User: The target is ribosome-binding factor A from Ligilactobacillus salivarius.

Target sequence: MAQHFRVGRLSQEIQREVNDILLKRVRDPRVKDVTITGVEVSGDLQHATIYYSILSDKASDEKKVQTGLDKATSLIRGELGHRLSIYVTPEIKFERDKSVQYGDHINELLRKLHSTDKF

Starting minibinder: QSLRERKYDKLREKVIADLYRFRNYLKKKLRKTKRQLREGTGGSPEKLKRFADQLFRKIKKLAREIRELEAQ

Predicted structure:
């Protein structure tokens, strides 16, 4: 069964089209500096998680971006439906790319190491 | 004192291993992002170049931290 090839190709198309939609069709300033960095599509092709990155380290900026993306979800899905050659456009949701959050785990490990050293 | 040094060394080795695991995760993501740039499959090349630069800088920072811990 070639479903993982279809999933991979659809993921690439979604990433490309959503980056373009965000650049050209969404006017909300909260999402102006958002980059789509990856897409995971469910095996049944009905759900897509769209991962994004922002340059800011501020938690308040992340909340603003997430709110802006959530508000724009229907617009983005509608545009995506016009651009994809599939029967049913997947439901989409946006999640922040975990690459930045991995730093907090490392910082916790370094904290444990330093506290052991101090005794 | 020897016991305290052994506990520290075991924790340091675990931290190093976890730093290597994180670095390898970032390298995998960087390879995917670079492939998207080569193939033109990810959309905005400028945004993807910025993300790749972010990943590269984090990988360099991790490599430095690993070297410092291994030198102890």
């Amino acid at each position: 069964m070639a479903q993982h090839f279809r999933v991979g190709r659809l993921s690439q198309e979604i990433q490309r089209e959503v980056n373009d939609i965000l650049l050209k069709r969404v006017r909300d300033p909260r999402v102006k500096d958002v980059t789509i960095t990856g897409v995971e599509v469910s095996g049944d092709l009905q759900h897509a998680t769209i991962y994004y990155s922002i340059l800011s380290d501020k938690a308040s900026d992340e909340k603003k971006v997430q709110t802006g993306l959530d508000k724009a979800t229907s617009l983005i899905r509608g545009e995506l439906g016009h651009r994809l050659s599939i029967y049913v456009t997947p439901e989409i949701k946006f999640e922040r790319d975990k690459s930045v959050q991995y730093g907090d785990h490392i910082n916790e490990l370094l904290r444990k190491l330093h506290s052991t050293d101090k005794f | 004192q020897s016991l305290r040094e052994r506990k520290y060394d075991k924790l340091r080795e675990k931290v190093i291993a976890d730093l290597y695991r994180f670095r390898n995760y970032l390298k995998k993501k960087l390879r995917k992002t670079k492939r998207q740039l080569r193939e033109g499959t990810g959309g905005s090349p400028e945004k993807l170049k910025r993300f790749a630069d972010q990943l590269f800088r984090k990988i360099k920072k991790l490599a430095r931290e690993i070297r410092e811990l291994e030198a102890q």

Every structure and every effect on binding discussed here is a computed prediction, not a measurement.

What happens in the first trial, Val15 to Met in the binder's first helix?

Reply: It ranks lower than the starting design, which remains the current lead. Val15 rests against the target's Leu109 and Leu113, whereas the methionine variant cannot be placed on the target with confidence. A compact side chain may fit beside these leucines more easily than a long one.

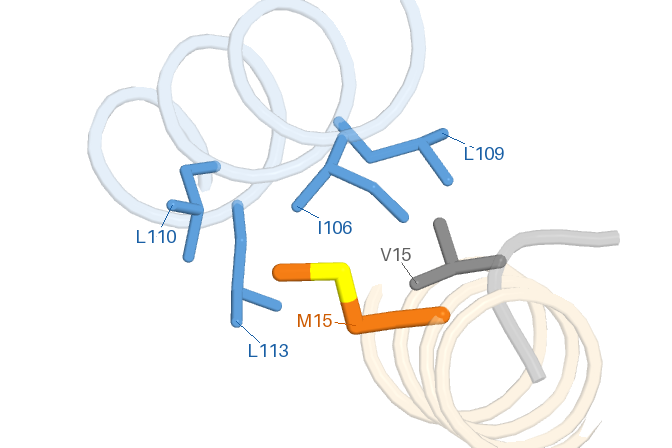
Val15 to Met near target Ile106, Leu109, Leu110 and Leu113, with the old side chain gray, the new one orange and target residues blue. Throughout, dashed lines are the polar contacts of just the one model drawn; the text follows the consensus of the predictions, so the two can differ.

User: What about Phe51 to Trp with Lys58 to Met, both in the second helix?

Reply: The pair comes out ahead in the prediction and becomes the current lead. Trp51 keeps the phenylalanine's contacts with target Thr37 and Ser53 and also reaches Asp97 and Ser99. Position 58 only grazes the target, at Val100 before and Ser99 after. Elsewhere, binder Gly42 gains a backbone hydrogen bond to target Gln15, and binder Glu65 meets target Leu110. The broader ring plausibly helps, though the two replacements cannot be credited separately.

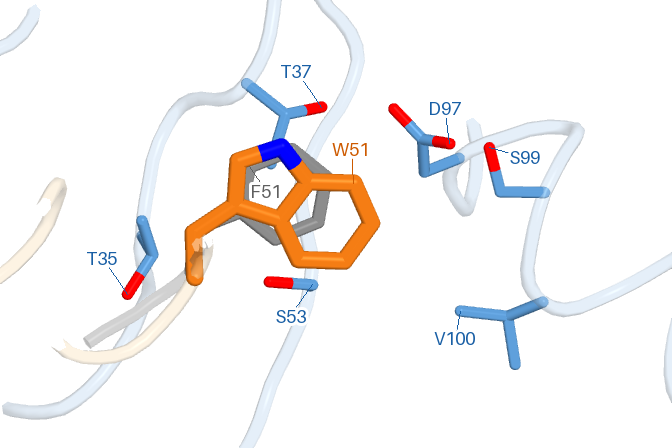
Phe51 to Trp, with target Thr37, Ser53, Asp97 and Ser99.

User: And Lys29 to His with Glu65 to Trp?

Reply: That variant ranks far lower and is dropped. In the current lead, Lys29 forms a salt bridge with target Asp97 and Glu65 lies against target Leu110. The variant has no reliable modelled arrangement, so contacts cannot show which replacement is responsible.

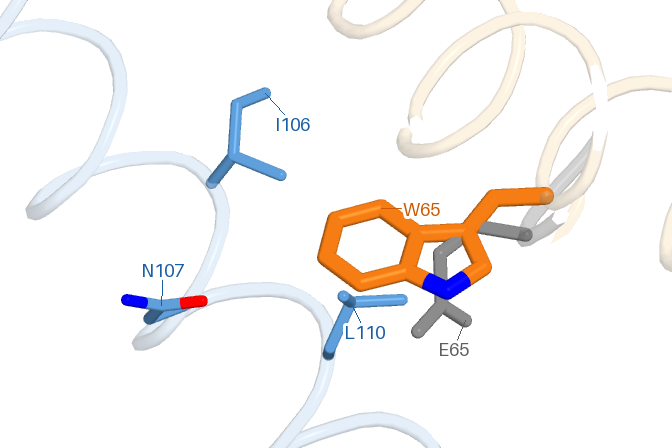
Glu65 to Trp, with target Ile106, Asn107 and Leu110.

User: How does Leu11 to Met with Lys29 to Gln fare?

Reply: It ranks higher, and both first-helix replacements carry forward. Leu11 touches target Lys112 and Leu113, while Met11 keeps only Leu113. Gln29 gives up the salt bridge and just brushes target Ser99. Binder Val15 also loses target Leu109, and Gly42 its bond to target Gln15. These losses do not explain the gain, but the salt bridge appears dispensable.

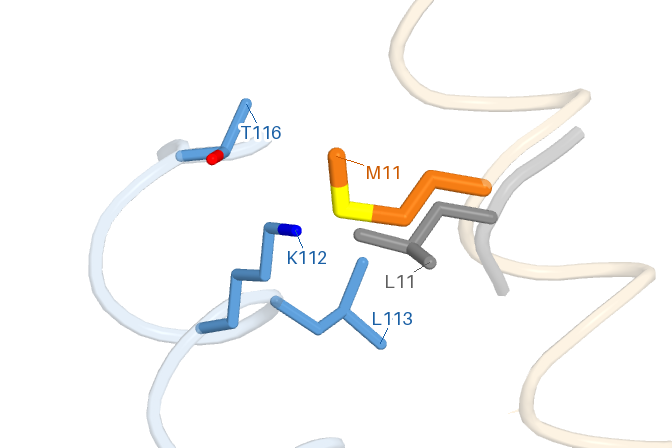
Leu11 to Met, with target Lys112, Leu113 and Thr116.

User: What does Phe22 to Met do in the first helix?

Reply: It comes out behind, so Phe22 stays. The ring sits against Tyr102, Gly103 and Ile106 on a target helix. Methionine keeps Tyr102 and Ile106 and adds His105 and Leu109, but leaves Gly103. Meanwhile, binder Leu62 gains target Ile106 and binder Val15 loses target Leu113. A flat ring probably covers the shallow surface over the glycine better than a flexible chain.

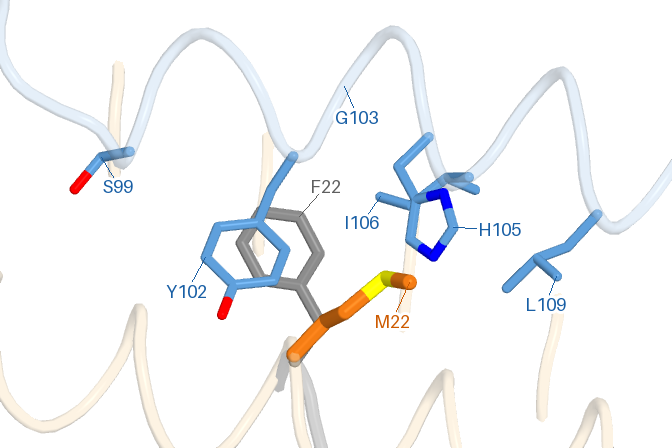
Phe22 to Met, with target Tyr102, Gly103, His105, Ile106 and Leu109.

User: And Leu62 to Ala in the second helix?

Reply: This ranks far higher and becomes the current lead. Leu62 only skims target Ile106, and Ala62 makes no lasting contact, so the contacts leave the gain unexplained. A small, helix-favoring residue might relieve crowding and let its neighbors settle.

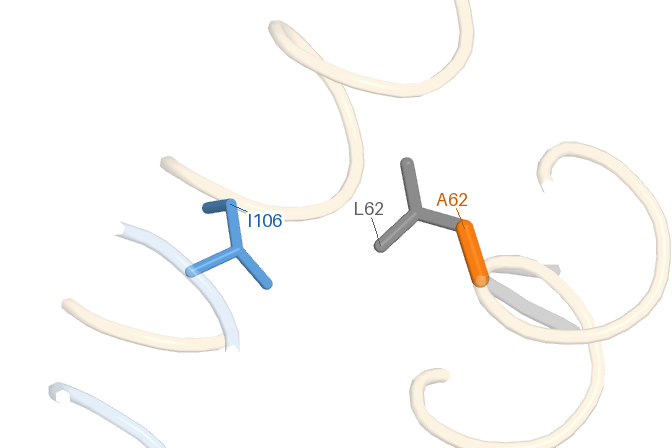
Leu62 to Ala, with target Ile106.

User: What about Ser44 to Ala, in the binder's loop, with Glu65 to Thr?

Reply: The ranking is essentially unchanged, and neither is kept. Ala44 sits more snugly against target Asn19 than serine does, and Thr65 retains the contact with target Leu110. The current lead's hydrogen bond from Lys61 to target Asn107 disappears, with no evident net cost.

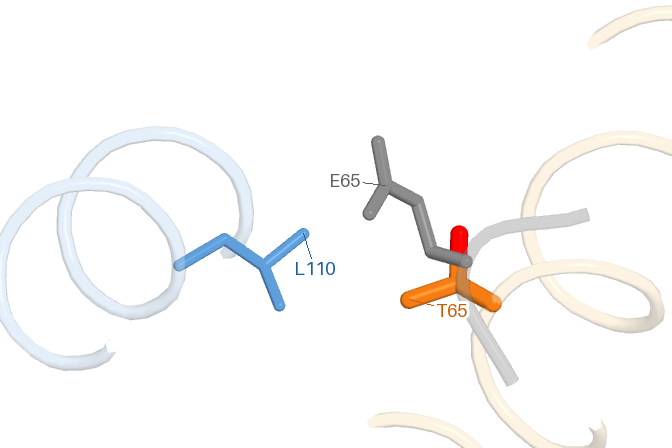
Glu65 to Thr, with target Leu110.

User: How do Arg4 to Ser and Tyr25 to Leu do together in the first helix?

Reply: They come out far behind the current lead. Ser4 loses the arginine's contact with target Phe119. Tyr25 spans target Lys98, Ser99 and Tyr102, but leucine reaches only Tyr102. Other contacts shift too: binder Lys47 loses target Val34 and Thr35, and Trp51 trades target Asp97 for Thr35. Binder Val15 regains target Leu109, and Asp18 adds a backbone hydrogen bond to target Tyr102. Losing the tyrosine's broad ring may alter how the binder sits, though this trial does not isolate it.

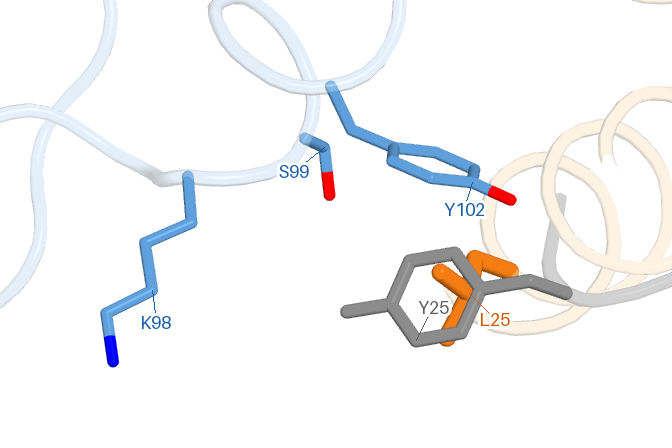
Tyr25 to Leu, with target Lys98, Ser99 and Tyr102.

User: And at the same positions, Arg4 to Met with Tyr25 to Glu?

Reply: This pair also ranks far lower and is set aside. No dependable placement emerges to compare with the contacts of Arg4 and Tyr25. Glutamate puts a charge where an aromatic ring meets target Tyr102, a plausible penalty, but again both positions change.

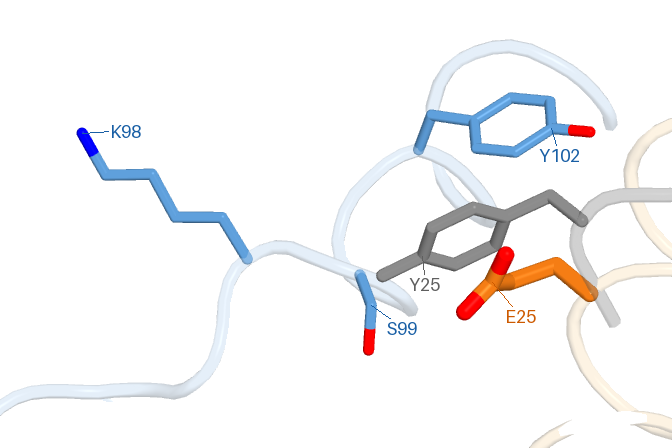
Tyr25 to Glu, with target Lys98, Ser99 and Tyr102.

User: What does Glu65 to Asn do alone?

Reply: It comes out about level, so the current lead stands. Asparagine touches target Leu110 as glutamate does, while binder Lys61 again loses its bond to target Asn107. Neither that bond nor the negative charge at position 65 seems essential.

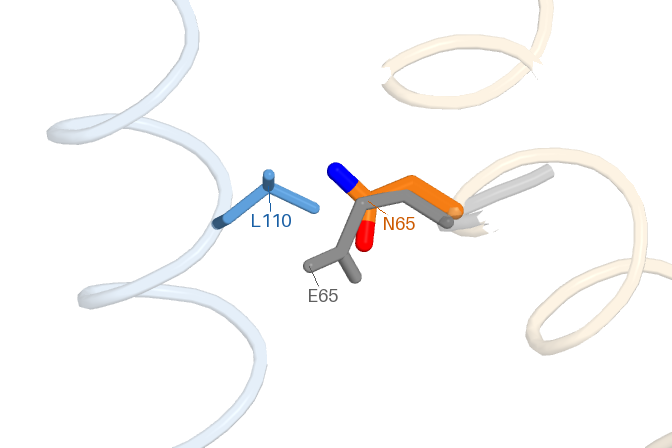
Glu65 to Asn, with target Leu110.

User: How about Tyr8 to Asn with Arg21 to Phe, in the first helix?

Reply: The prediction puts them behind, and they are not kept. Tyr8 lies across target Leu113, Thr116 and Asp117, whereas Asn8 offers just a hydrogen bond to Thr116. Phe21 presses against target Tyr102, which arginine only brushes, but binder Tyr25 loses that same partner. Binder Asp18 also loses target Leu109, while Met11 gains target Lys112. The new contacts may not make up for the lost aromatic packing.

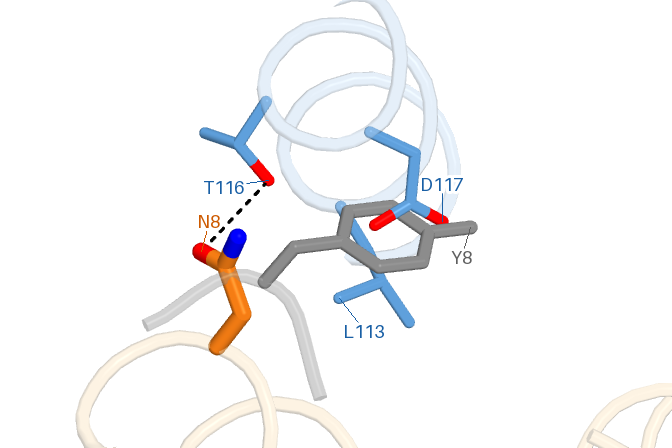
Tyr8 to Asn, with target Leu113, Thr116 and Asp117.

User: And Glu5 to Leu, near the binder's amino terminus?

Reply: It ranks about the same and is not adopted. Glu5 scarcely reaches target Phe119, and leucine finds no consistent partner. Hydrophobic surface presumably adds little where there is nothing to bury it against.

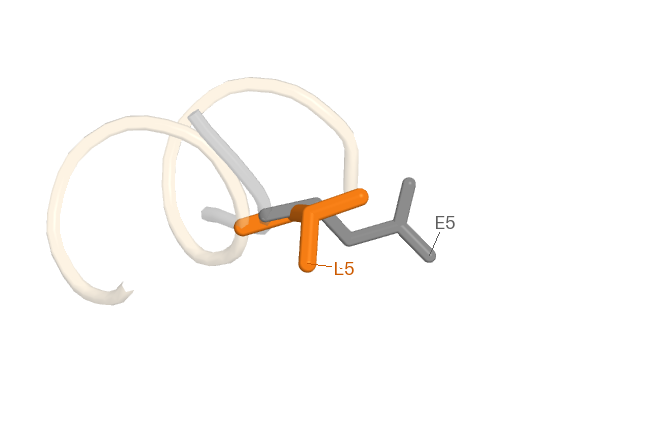
Glu5 to Leu, with no target residue close enough to draw.

User: What comes of Arg21 to Pro with Glu65 to Asp?

Reply: The result is roughly a tie, leaving the current lead in place. Position 21 still grazes target Tyr102, and the shorter Asp65 only just reaches target Leu110. Binder Val15 gains target Leu109, while binder Leu19 and Lys61 lose target Ile106 and Asn107, respectively. Proline usually disrupts helices, so its apparent tolerance here deserves caution.

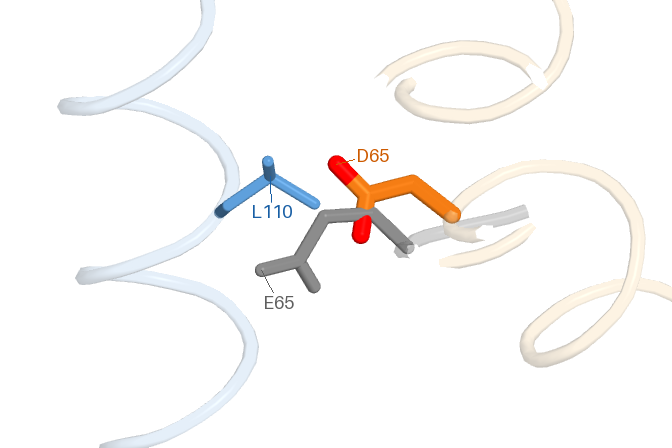
Glu65 to Asp, with target Leu110.

User: What about Lys47 to His with Trp51 to Gln, in the second helix?

Reply: That design ranks far lower and is discarded. Lys47 donates hydrogen bonds to the backbone of target Lys32 and Val34 and touches Thr35, while Trp51 covers target Thr37, Ser53, Asp97, Ser99 and Val100. With both replaced, the binder's position becomes uncertain. Histidine lacks lysine's reach and glutamine lacks tryptophan's broad face, so either loss could matter.

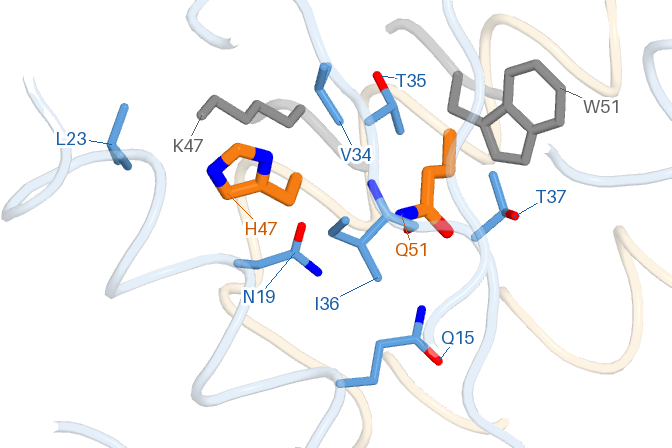
Trp51 to Gln and Lys47 to His, with target residues including Val34, Thr35, Ile36 and Thr37.

User: And Gln36 to His, late in the first helix?

Reply: It comes out far behind, so Gln36 stays. Glutamine forms a hydrogen bond with target Gln15, and histidine holds no stable contact. Since this is the only replacement, the flexible amide seems to supply a geometry that the stiffer ring cannot match.

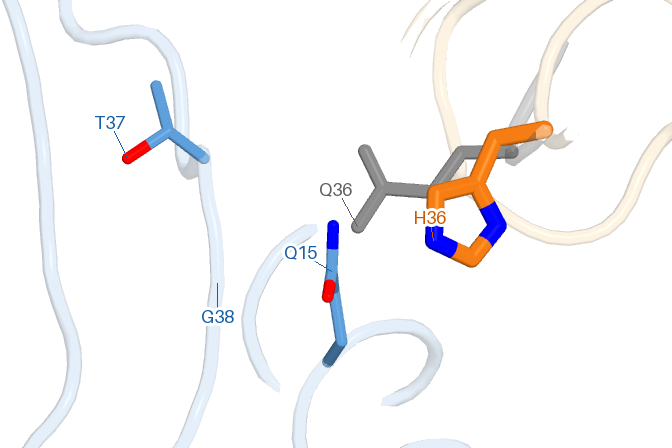
Gln36 to His, with target Gln15, Thr37 and Gly38.

User: How does Arg4 to Ile fare alone?

Reply: It ranks about even with the current lead and is not carried forward. The contact with target Phe119 vanishes, and binder Lys47 picks up target Asp33. Arg4 thus looks replaceable, which points toward Tyr25 as the likelier cause of the large drops when both change.

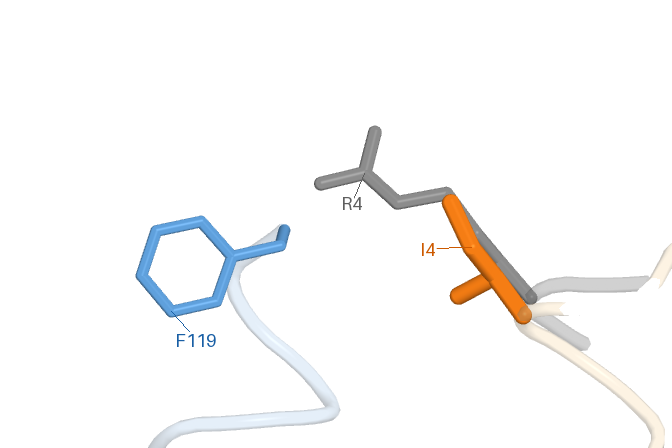
Arg4 to Ile, with target Phe119.

User: Which design ranks highest overall, and what does this target want from a binder?

Reply: The best combines Leu11 to Met, Lys29 to Gln, Phe51 to Trp, Lys58 to Met and Leu62 to Ala. It ranks far higher than the start and has a confidently predicted interface.

Final sequence: QSLRERKYDKMREKVIADLYRFRNYLKKQLRKTKRQLREGTGGSPEKLKRWADQLFRMIKKAAREIRELEAQ

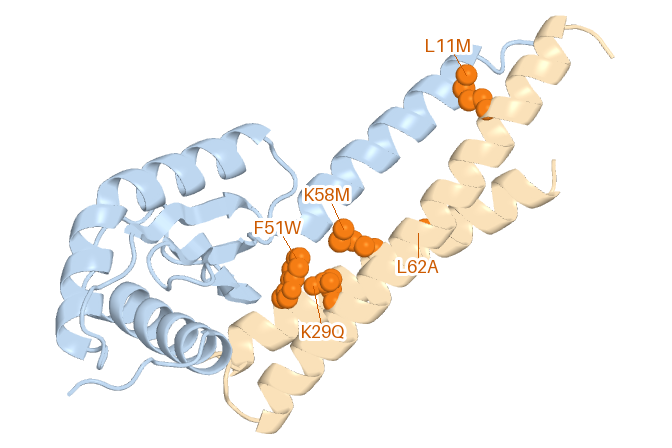
The whole final complex, with the target pale blue, the binder pale orange and side chains that differ from the start as orange spheres.

Along the target's helical stretch from Lys98 to Thr116, the predictions favor a compact hydrophobic residue at binder position 15 and an aromatic ring at 22. They probably also favor tyrosines at 8 and 25, though that evidence comes from paired replacements. Toward the target's strands, they favor a binder with broad Trp51 over target Thr37 and Ser53 and long Lys47 reaching the nearby backbone, again judging from pairs. Single replacements support an amide at binder position 36, bonding to target Gln15, and a small alanine at 62.

Binder positions 4, 5 and 65 tolerate some variety, and position 29 need not form a salt bridge. The predictions disfavor methionine at 15 or 22, histidine at 36 and the bulk of leucine at 62, as well as His29 combined with Trp65 and the pairs that remove a ring from 8, 25 or 51.